The target is a cytochrome c domain-containing protein from Vibrio: MNSVKNLIVGVLFSLVSLTAQAETSPNVETGMQLFRTAGGYGCVACHGQFANGAGNVGGNIRGKTLNDIDDSLANEPTMQLLASTLSNGDRENLAAYLEALGRISLVEWTIEETATSSSVTIEADSPAQLVVFNKLFEPVELSLPQLTSEKTVQLNPYETKAIDWTPSKGVITLNYNQSHLTIDVK

The starting design is a 70-residue minibinder: SREAEEEVERLLERIDYLRATAKDPLDVAEEVIAIFDEILDIAYENGLEDAYRDVEAMKTVYSFYIAALQ

Computed backbone of the complex, before any changes:
């Protein structure tokens, strides 16, 4: 019995198997690129640039699965227009991206003419994303020192921006004029 | 103003022309974004709120599309 020959053959077979599997697995980055380009306009056009649906026709789809995508493409009239352009592989990659977004805590803040006061609770030490929409027909400048090292965050009229961070336990209060958002991080 | 609205329309037609005739989308991306910004400036200065909102959305979709091609 040649144990050295068996070891070498086993190692080569394992390397080939690893490369083949990696090339066929659903991919979050590919899903993100598809989200931005599919159908020539991207899913962004209906679901928003952060897939949260705020202010858009298509609604929030963060955390949707492959089954959800397949059902939507089969049964929702507007989504059916995309069915022939999205392969099964494309749908798997999109699902990987949307499921990854579903693991990120979403905080939404709309800056509008009517002052608002609201609160949200999110988990400490887990990835979070603040999605801010400027619904005003005027520029907005924000100071968000608990979320980002940027001195200010600028939003043009009707612009949406996202800020990614990993919050520590505590309370964050966001303010613009008379509007307030309290983020309770537990 | 009527003149500002007509200029916005002409600039949107220029964007459509550039996108329709470019063989590589990346070749016109910088010019298209500059035209979007010009439209937004005109719309803001002339109080064309509906046009501003719609063109800001168009620019956002376009910018994400272009970034994904790079």
């Amino acid at each position: 019995m040649n144990s050295v020959k068996n070891l070498i053959v086993g190692v080569l077979f394992s390397l080939v198997s690893l490369t083949a599997q990696a090339e066929t697995s659903p991919n979050v980055e590919t899903g993100m690129q598809l989200f931005r380009t599919a159908g020539g306009y991207g899913c962004v056009a209906c679901h928003g640039q952060f897939a949260n649906g705020a202010g858009n026709v298509g609604g929030n789809i963060r955390g949707k699965t492959l089954n959800d995508i397949d059902d939507s493409l089969a049964n929702e009239p507007t989504m059916q227009l995309l069915a022939s352009t999205l392969s099964n592989g494309d749908r798997e990659n999109l699902a990987a991206y949307l499921e990854a977004l579903g693991r990120i805590s979403l905080v939404e803040w709309t800056i509008e003419e009517t002052a608002t006061s609201s609160s949200v609770t999110i988990e400490a030490d887990s990835p979070a994303q603040l999605v801010v929409f400027n619904k005003l027909f005027e520029p907005v400048e924000l100071s968000l020192p608990q979320l980002t090292s940027e001195k200010t965050v600028q939003l043009n009229p009707y612009e949406t921006k996202a800020i990614d961070w990993t919050p520590s336990k505590g309370v964050i209060t966001l303010n613009y004029n008379q509007s307030h958002l309290t983020i309770d991080v537990k | 103003s009527r003149e500002a609205e007509e200029e916005v329309e002409r600039l949107l037609e220029r964007i459509d022309y550039l996108r329709a005739t470019a063989k590589d989308p990346l070749d016109v991306a910088e010019e298209v974004i500059a035209i979007f910004d010009e439209i937004l400036d005109i719309a803001y200065e002339n109080g064309l709120e509906d046009a501003y909102r719609d063109v800001e959305a168009m620019k956002t979709v376009y910018s994400f599309y272009i970034a994904a091609l790079q």

The site has two parts, spanned by the binder's third helix. At one end, binder Y44 from the second helix joins E49, Y52, R53 and E56 against a loop-and-strand patch formed by target F137, P139, P157, Y158 and E159. At the other, binder T60, V61, F64, Y65 and A68 meet a helix-and-loop region comprising target R36, T37, G40, Y41, A45 and Q49. All structures and effects on binding described here are computed, not measured in a laboratory. Each variant is made from the best design so far, called the template.

Versus the template, R53→W + E56→K + A68→R is predicted to bind far worse. In the starting binder, R53 and E56 rest on target Y158, and A68 on target R36. Lysine might have relieved the repulsion between binder E56 and target E159, but the variant cannot be placed reliably on the target, and no single substitution can be blamed.

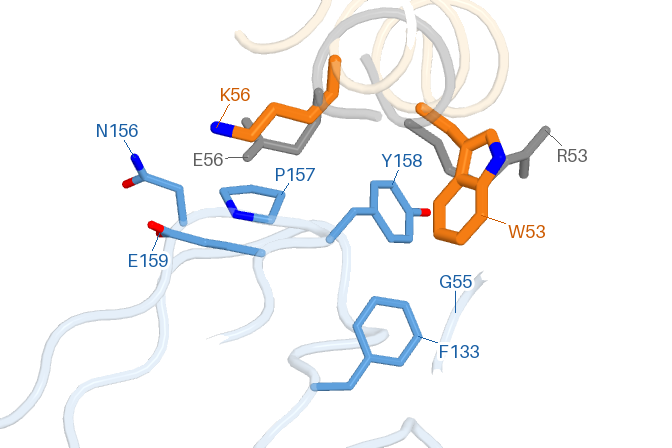
E56→K and R53→W near target F133, Y158 and E159, with old side chains in gray, new ones in orange and target residues in blue. Each close-up shows one of several predicted models, with close polar atoms joined by dashes; the text counts only contacts that most of the models share.

As a result of A68→E, predicted affinity toward the target falls. The alanine, near the end of the third helix, touches target R36. Glutamate forms a salt bridge with that arginine and also reaches target Q33 and T37, so the contacts do not explain the loss. Possibly the cost of stripping water from the carboxylate outweighs the pairing.

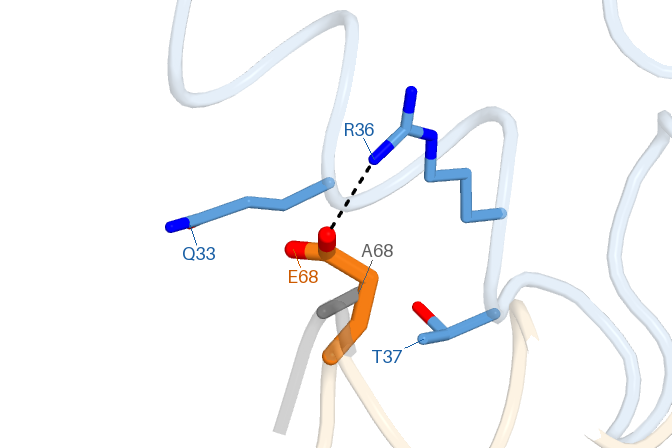
A68→E beside target Q33, R36 and T37.

Modelled binding strength for the F64→A variant seems higher than for the template. Phenylalanine lies against target R36 and Q49, whereas alanine keeps only the contact with R36. A large nonpolar ring may fit poorly between these polar side chains, and removing it may let the helix settle more comfortably. This variant becomes the template.

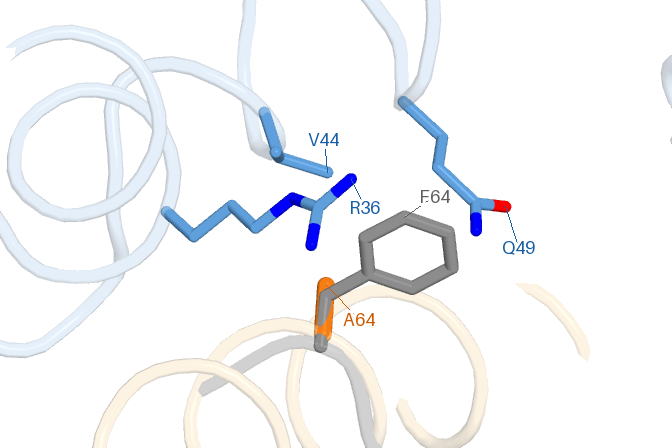
F64→A with target R36, V44 and Q49.

Versus the template, Y44→M + E49→I + R53→L is expected to bind far worse. Binder Y44 had covered target F137 and P157, E49 had hydrogen-bonded to target Y158, and R53 had leaned on the same ring. No dependable pose emerges for the variant. Isoleucine cannot supply that hydrogen bond, and the result suggests that hydrophobicity alone does not satisfy this aromatic patch.

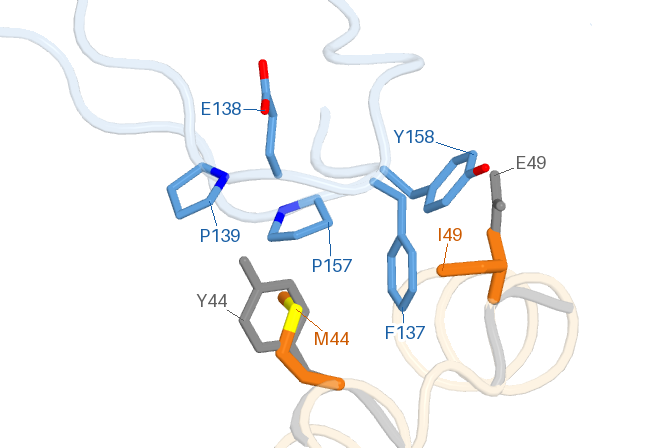
E49→I and Y44→M, laid onto the template's pose, near target F137, P157 and Y158.

As a result of E49→R + E56→M + A67→E, computed affinity is gained. Binder R49 preserves the packing against target F137 and Y158 and the hydrogen bond to Y158, and adds a salt bridge to target E113. M56 removes a negative charge from beside target E159 and lies along N156, Y158 and E159. E67 grazes target R36, where alanine had no steady contact. Better charge matching is a plausible cause, though the credit cannot be divided. All three substitutions pass into the template.

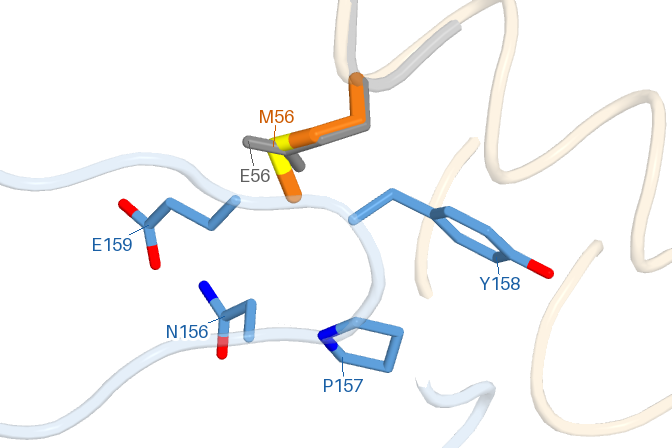
E56→M against target N156, P157, Y158 and E159.

Predicted binding strength for the G47→Y + R53→W + T60→L variant is lower than for the template. Binder loop position 47 only brushes target F137 with either residue. W53 adds target F133 to its contact with Y158, and L60 exchanges target Q49 for E159. Meanwhile, the unchanged binder R49 loses both its packing and its hydrogen bond with Y158, perhaps crowded out by the tryptophan one helical turn away.

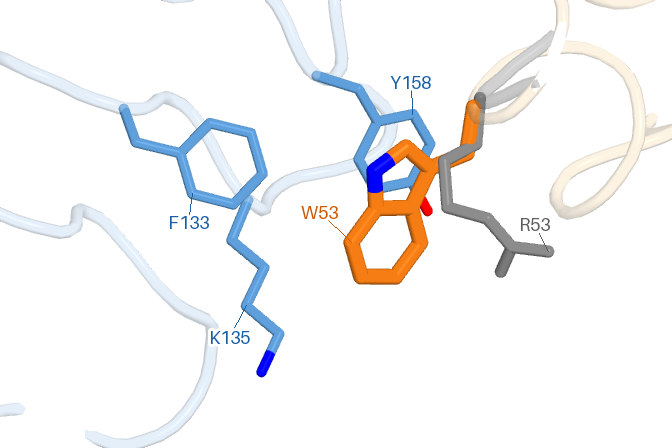
R53→W with target F133, K135 and Y158.

Versus the template, Y65→L is predicted to bind about equally well. Leucine rests on target T37 as tyrosine did, although the binder's pose shifts. The aromatic ring and its hydroxyl therefore appear dispensable at this third-helix position. The template keeps Y65.

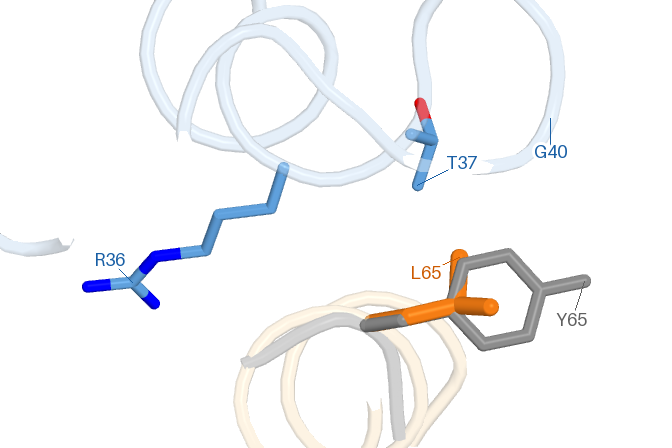
Y65→L near target R36, T37 and G40.

As a result of Y52→R, much of the predicted affinity is lost. Binder Y52, on the third helix, sits against target F137, P157 and Y158, and with arginine there the complex has no trustworthy pose. Aromatic rings pair well with proline and with other aromatics, and a flexible, charged side chain is probably a poor substitute.

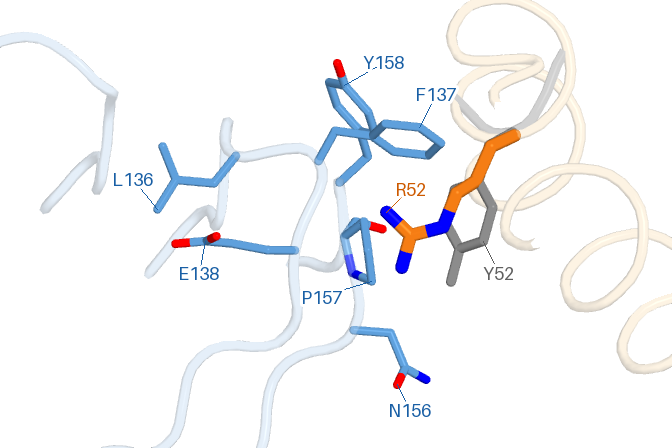
Y52→R, laid onto the template's pose, among target F137, P157 and Y158.

Computed binding strength for the L48→A + M56→S + Y65→D variant is far lower than for the template. Binder loop position 48 stays at the fringe of target F137. Serine only skims target P157 and Y158, giving up methionine's packing, and aspartate trades a firm contact with target T37 for glancing ones with R36, T37 and G40. Binder T60 and A68 also lose their hold on target Q49 and R36, respectively, suggesting that the helix loosens across both parts of the site.

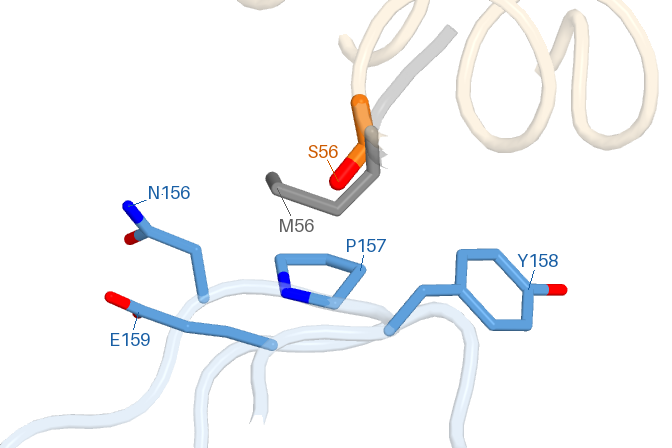
M56→S beside target N156, P157, Y158 and E159.

Versus the template, Y52→E is modelled as binding far worse. The ring that lay on target F137, P157 and Y158 is gone, and again the binder finds no reliable placement. Since both charges fail here as single substitutions, the likely problem is the loss of aromatic packing or the burial of any charge, whatever its sign.

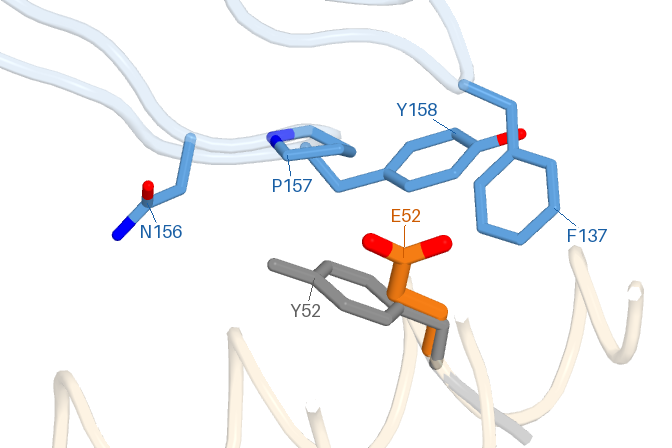
Y52→E, laid onto the template's pose, near target F137, P157 and Y158.

As a result of L48→I + M56→K + E67→R, expected affinity drops steeply. Binder position 48 again makes little contact with target F137. K56 still lies on target Y158 and E159, but loses N156 and shows no salt bridge to E159. R67 brings a positive charge close to target R36. That repulsion and the loss of methionine may both contribute.

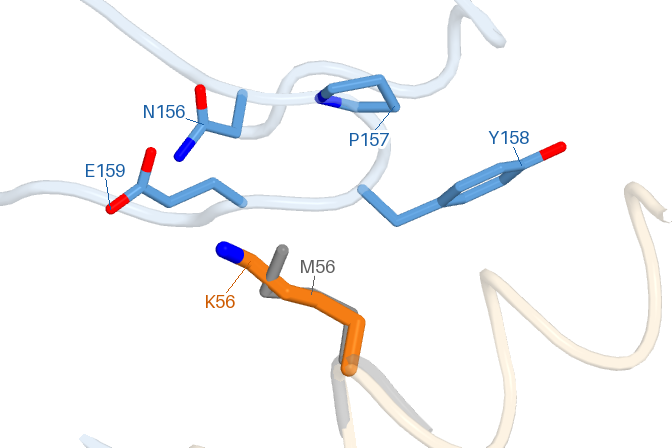
M56→K with target N156, P157, Y158 and E159.

Predicted binding strength for the R49→Y variant is lower than for the template. Tyrosine keeps the contact with target F137 but gives up the salt bridge to target E113, along with the packing and hydrogen bond at Y158. This position seems to reward a side chain that can combine packing with polar bonds.

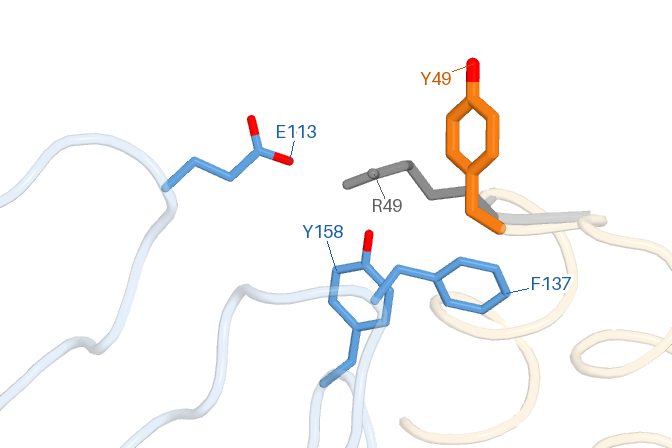
R49→Y beside target E113, F137 and Y158.

Versus the template, Y44→W + Y52→E + A64→N is computed to bind far worse. Both binder tyrosines had rested on target F137 and P157, and A64 on target R36, but the variant's pose is too uncertain to read. Y52→E alone already causes a large predicted loss, so little can be learned about its two companions.

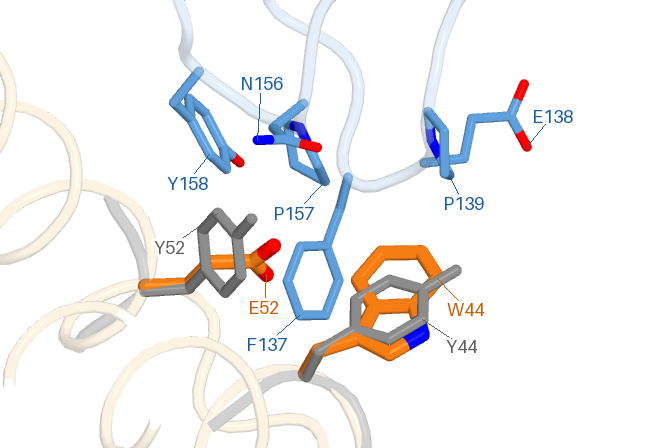
Y52→E and Y44→W, laid onto the template's pose, near target F137, P139, P157 and Y158.

As a result of R19→S, modelled affinity is neither appreciably gained nor lost. The arginine, on the binder's first helix, only grazes target G40, and serine makes no lasting contact. Binder Y65 picks up a contact with target Y41, with no evident net benefit. Position 19 appears peripheral, and the template keeps its arginine.

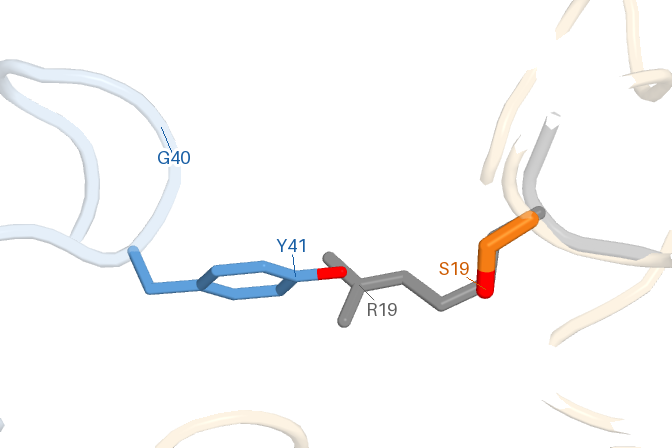
R19→S near target G40 and Y41.

Expected binding strength for the Y44→A + L48→I + A64→K variant is far lower than for the template. Binder A44 scarcely reaches target F137 and leaves P157 behind, while position 48 remains marginal. K64 presses on target R36 and Q49, placing like charges side by side, and binder M56 loses its contact with target E159. Lost packing at one end of the site and repulsion at the other could each be responsible.

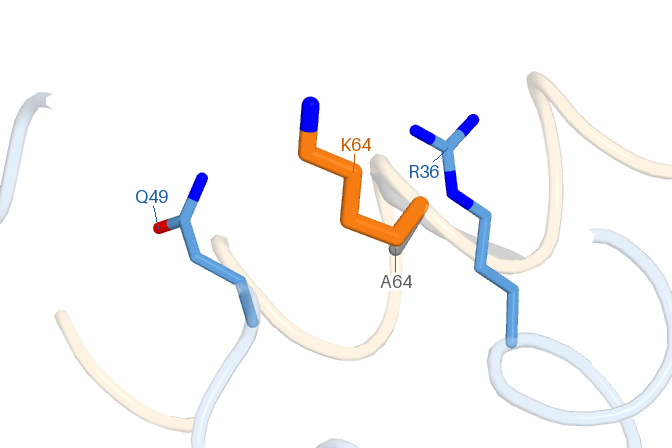
A64→K beside target R36 and Q49, with the template laid onto the variant's pose.

Versus the template, Y52→V + E67→Q + A68→Y is predicted to bind far worse. No credible pose remains. Valine is nonpolar but probably too short to span target F137, P157 and Y158 as binder Y52 did. Tyrosine may also be too bulky where binder A68 met target Q33 and R36, and Q67 removes a negative charge near that arginine. These effects cannot be separated.

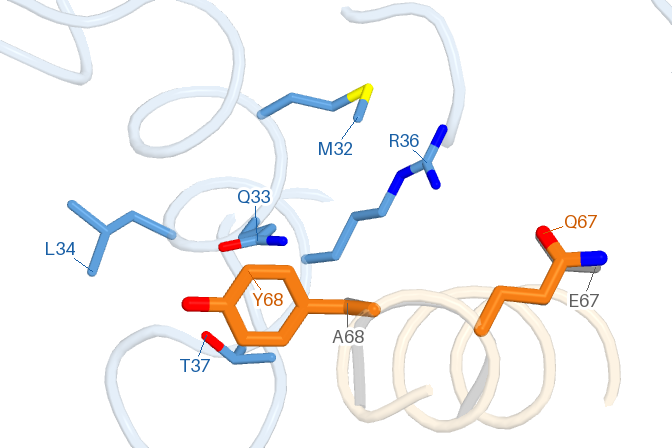
A68→Y and E67→Q, laid onto the template's pose, near target Q33, R36 and T37.

As a result of T60→I + A64→Y + Y65→T, computed affinity declines. Binder I60 keeps the contact with target Q49, Y64 extends beyond target R36 to V44 and Q49, and T65 exchanges packing on target T37 for a hydrogen bond to the backbone of R36. The contacts offer no clear cause, though the loss agrees with the earlier preference for alanine over an aromatic ring at position 64.

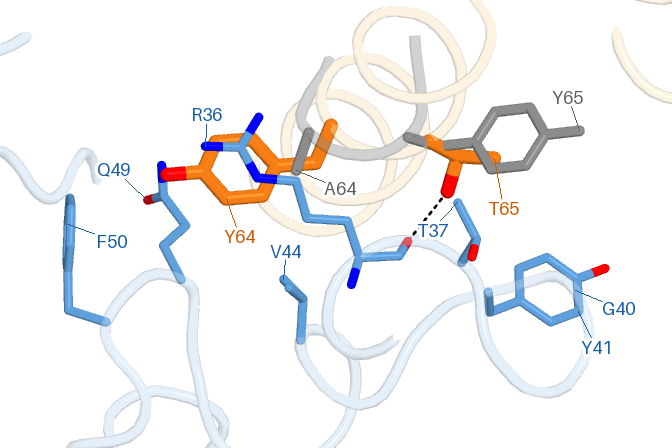
A64→Y and Y65→T with target R36, T37, V44 and Q49.

The best design carries E49→R + E56→M + F64→A + A67→E. It has a confidently modelled interface and is predicted to bind far better than the starting design. Its sequence is: SREAEEEVERLLERIDYLRATAKDPLDVAEEVIAIFDEILDIAYENGLRDAYRDVMAMKTVYSAYIEALQ

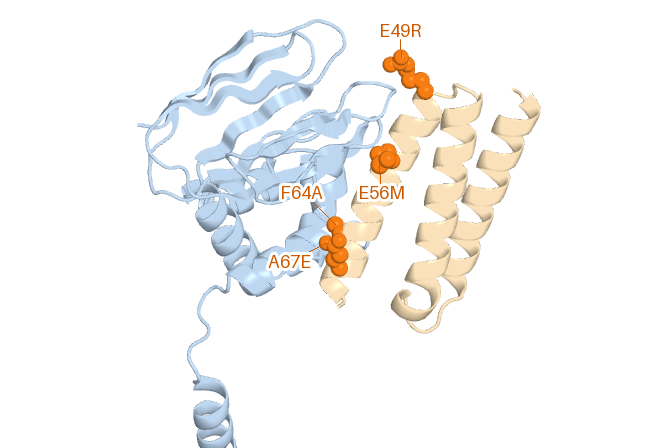
The final complex, with the target in pale blue, the binder in pale orange and the side chains that differ from the start as orange spheres.

The predictions favor a binder anchored on target F137, P157 and Y158. Tyrosine at binder position 52 is the clearest requirement, and Y44 beside it looks worth keeping, although it changes only in combination with other substitutions. Position 49 does best with arginine, which links target E113 to Y158. The favored design also rests R53 on target Y158 and lays a long, uncharged methionine at 56 along target N156, Y158 and E159.

At the other end, the predictions favor small side chains facing target R36, with alanine at binder positions 64 and 68. Binder T60 meets target Q49, V61 covers target V44 and A45, and either tyrosine or leucine at 65 serves against target T37. They disfavor a charge at 52, an aromatic ring at 64 and glutamate at 68, despite its salt bridge. On the weaker evidence of combined substitutions, they also disfavor short side chains at 44 and 56, tryptophan at 53, and positive charges near target R36.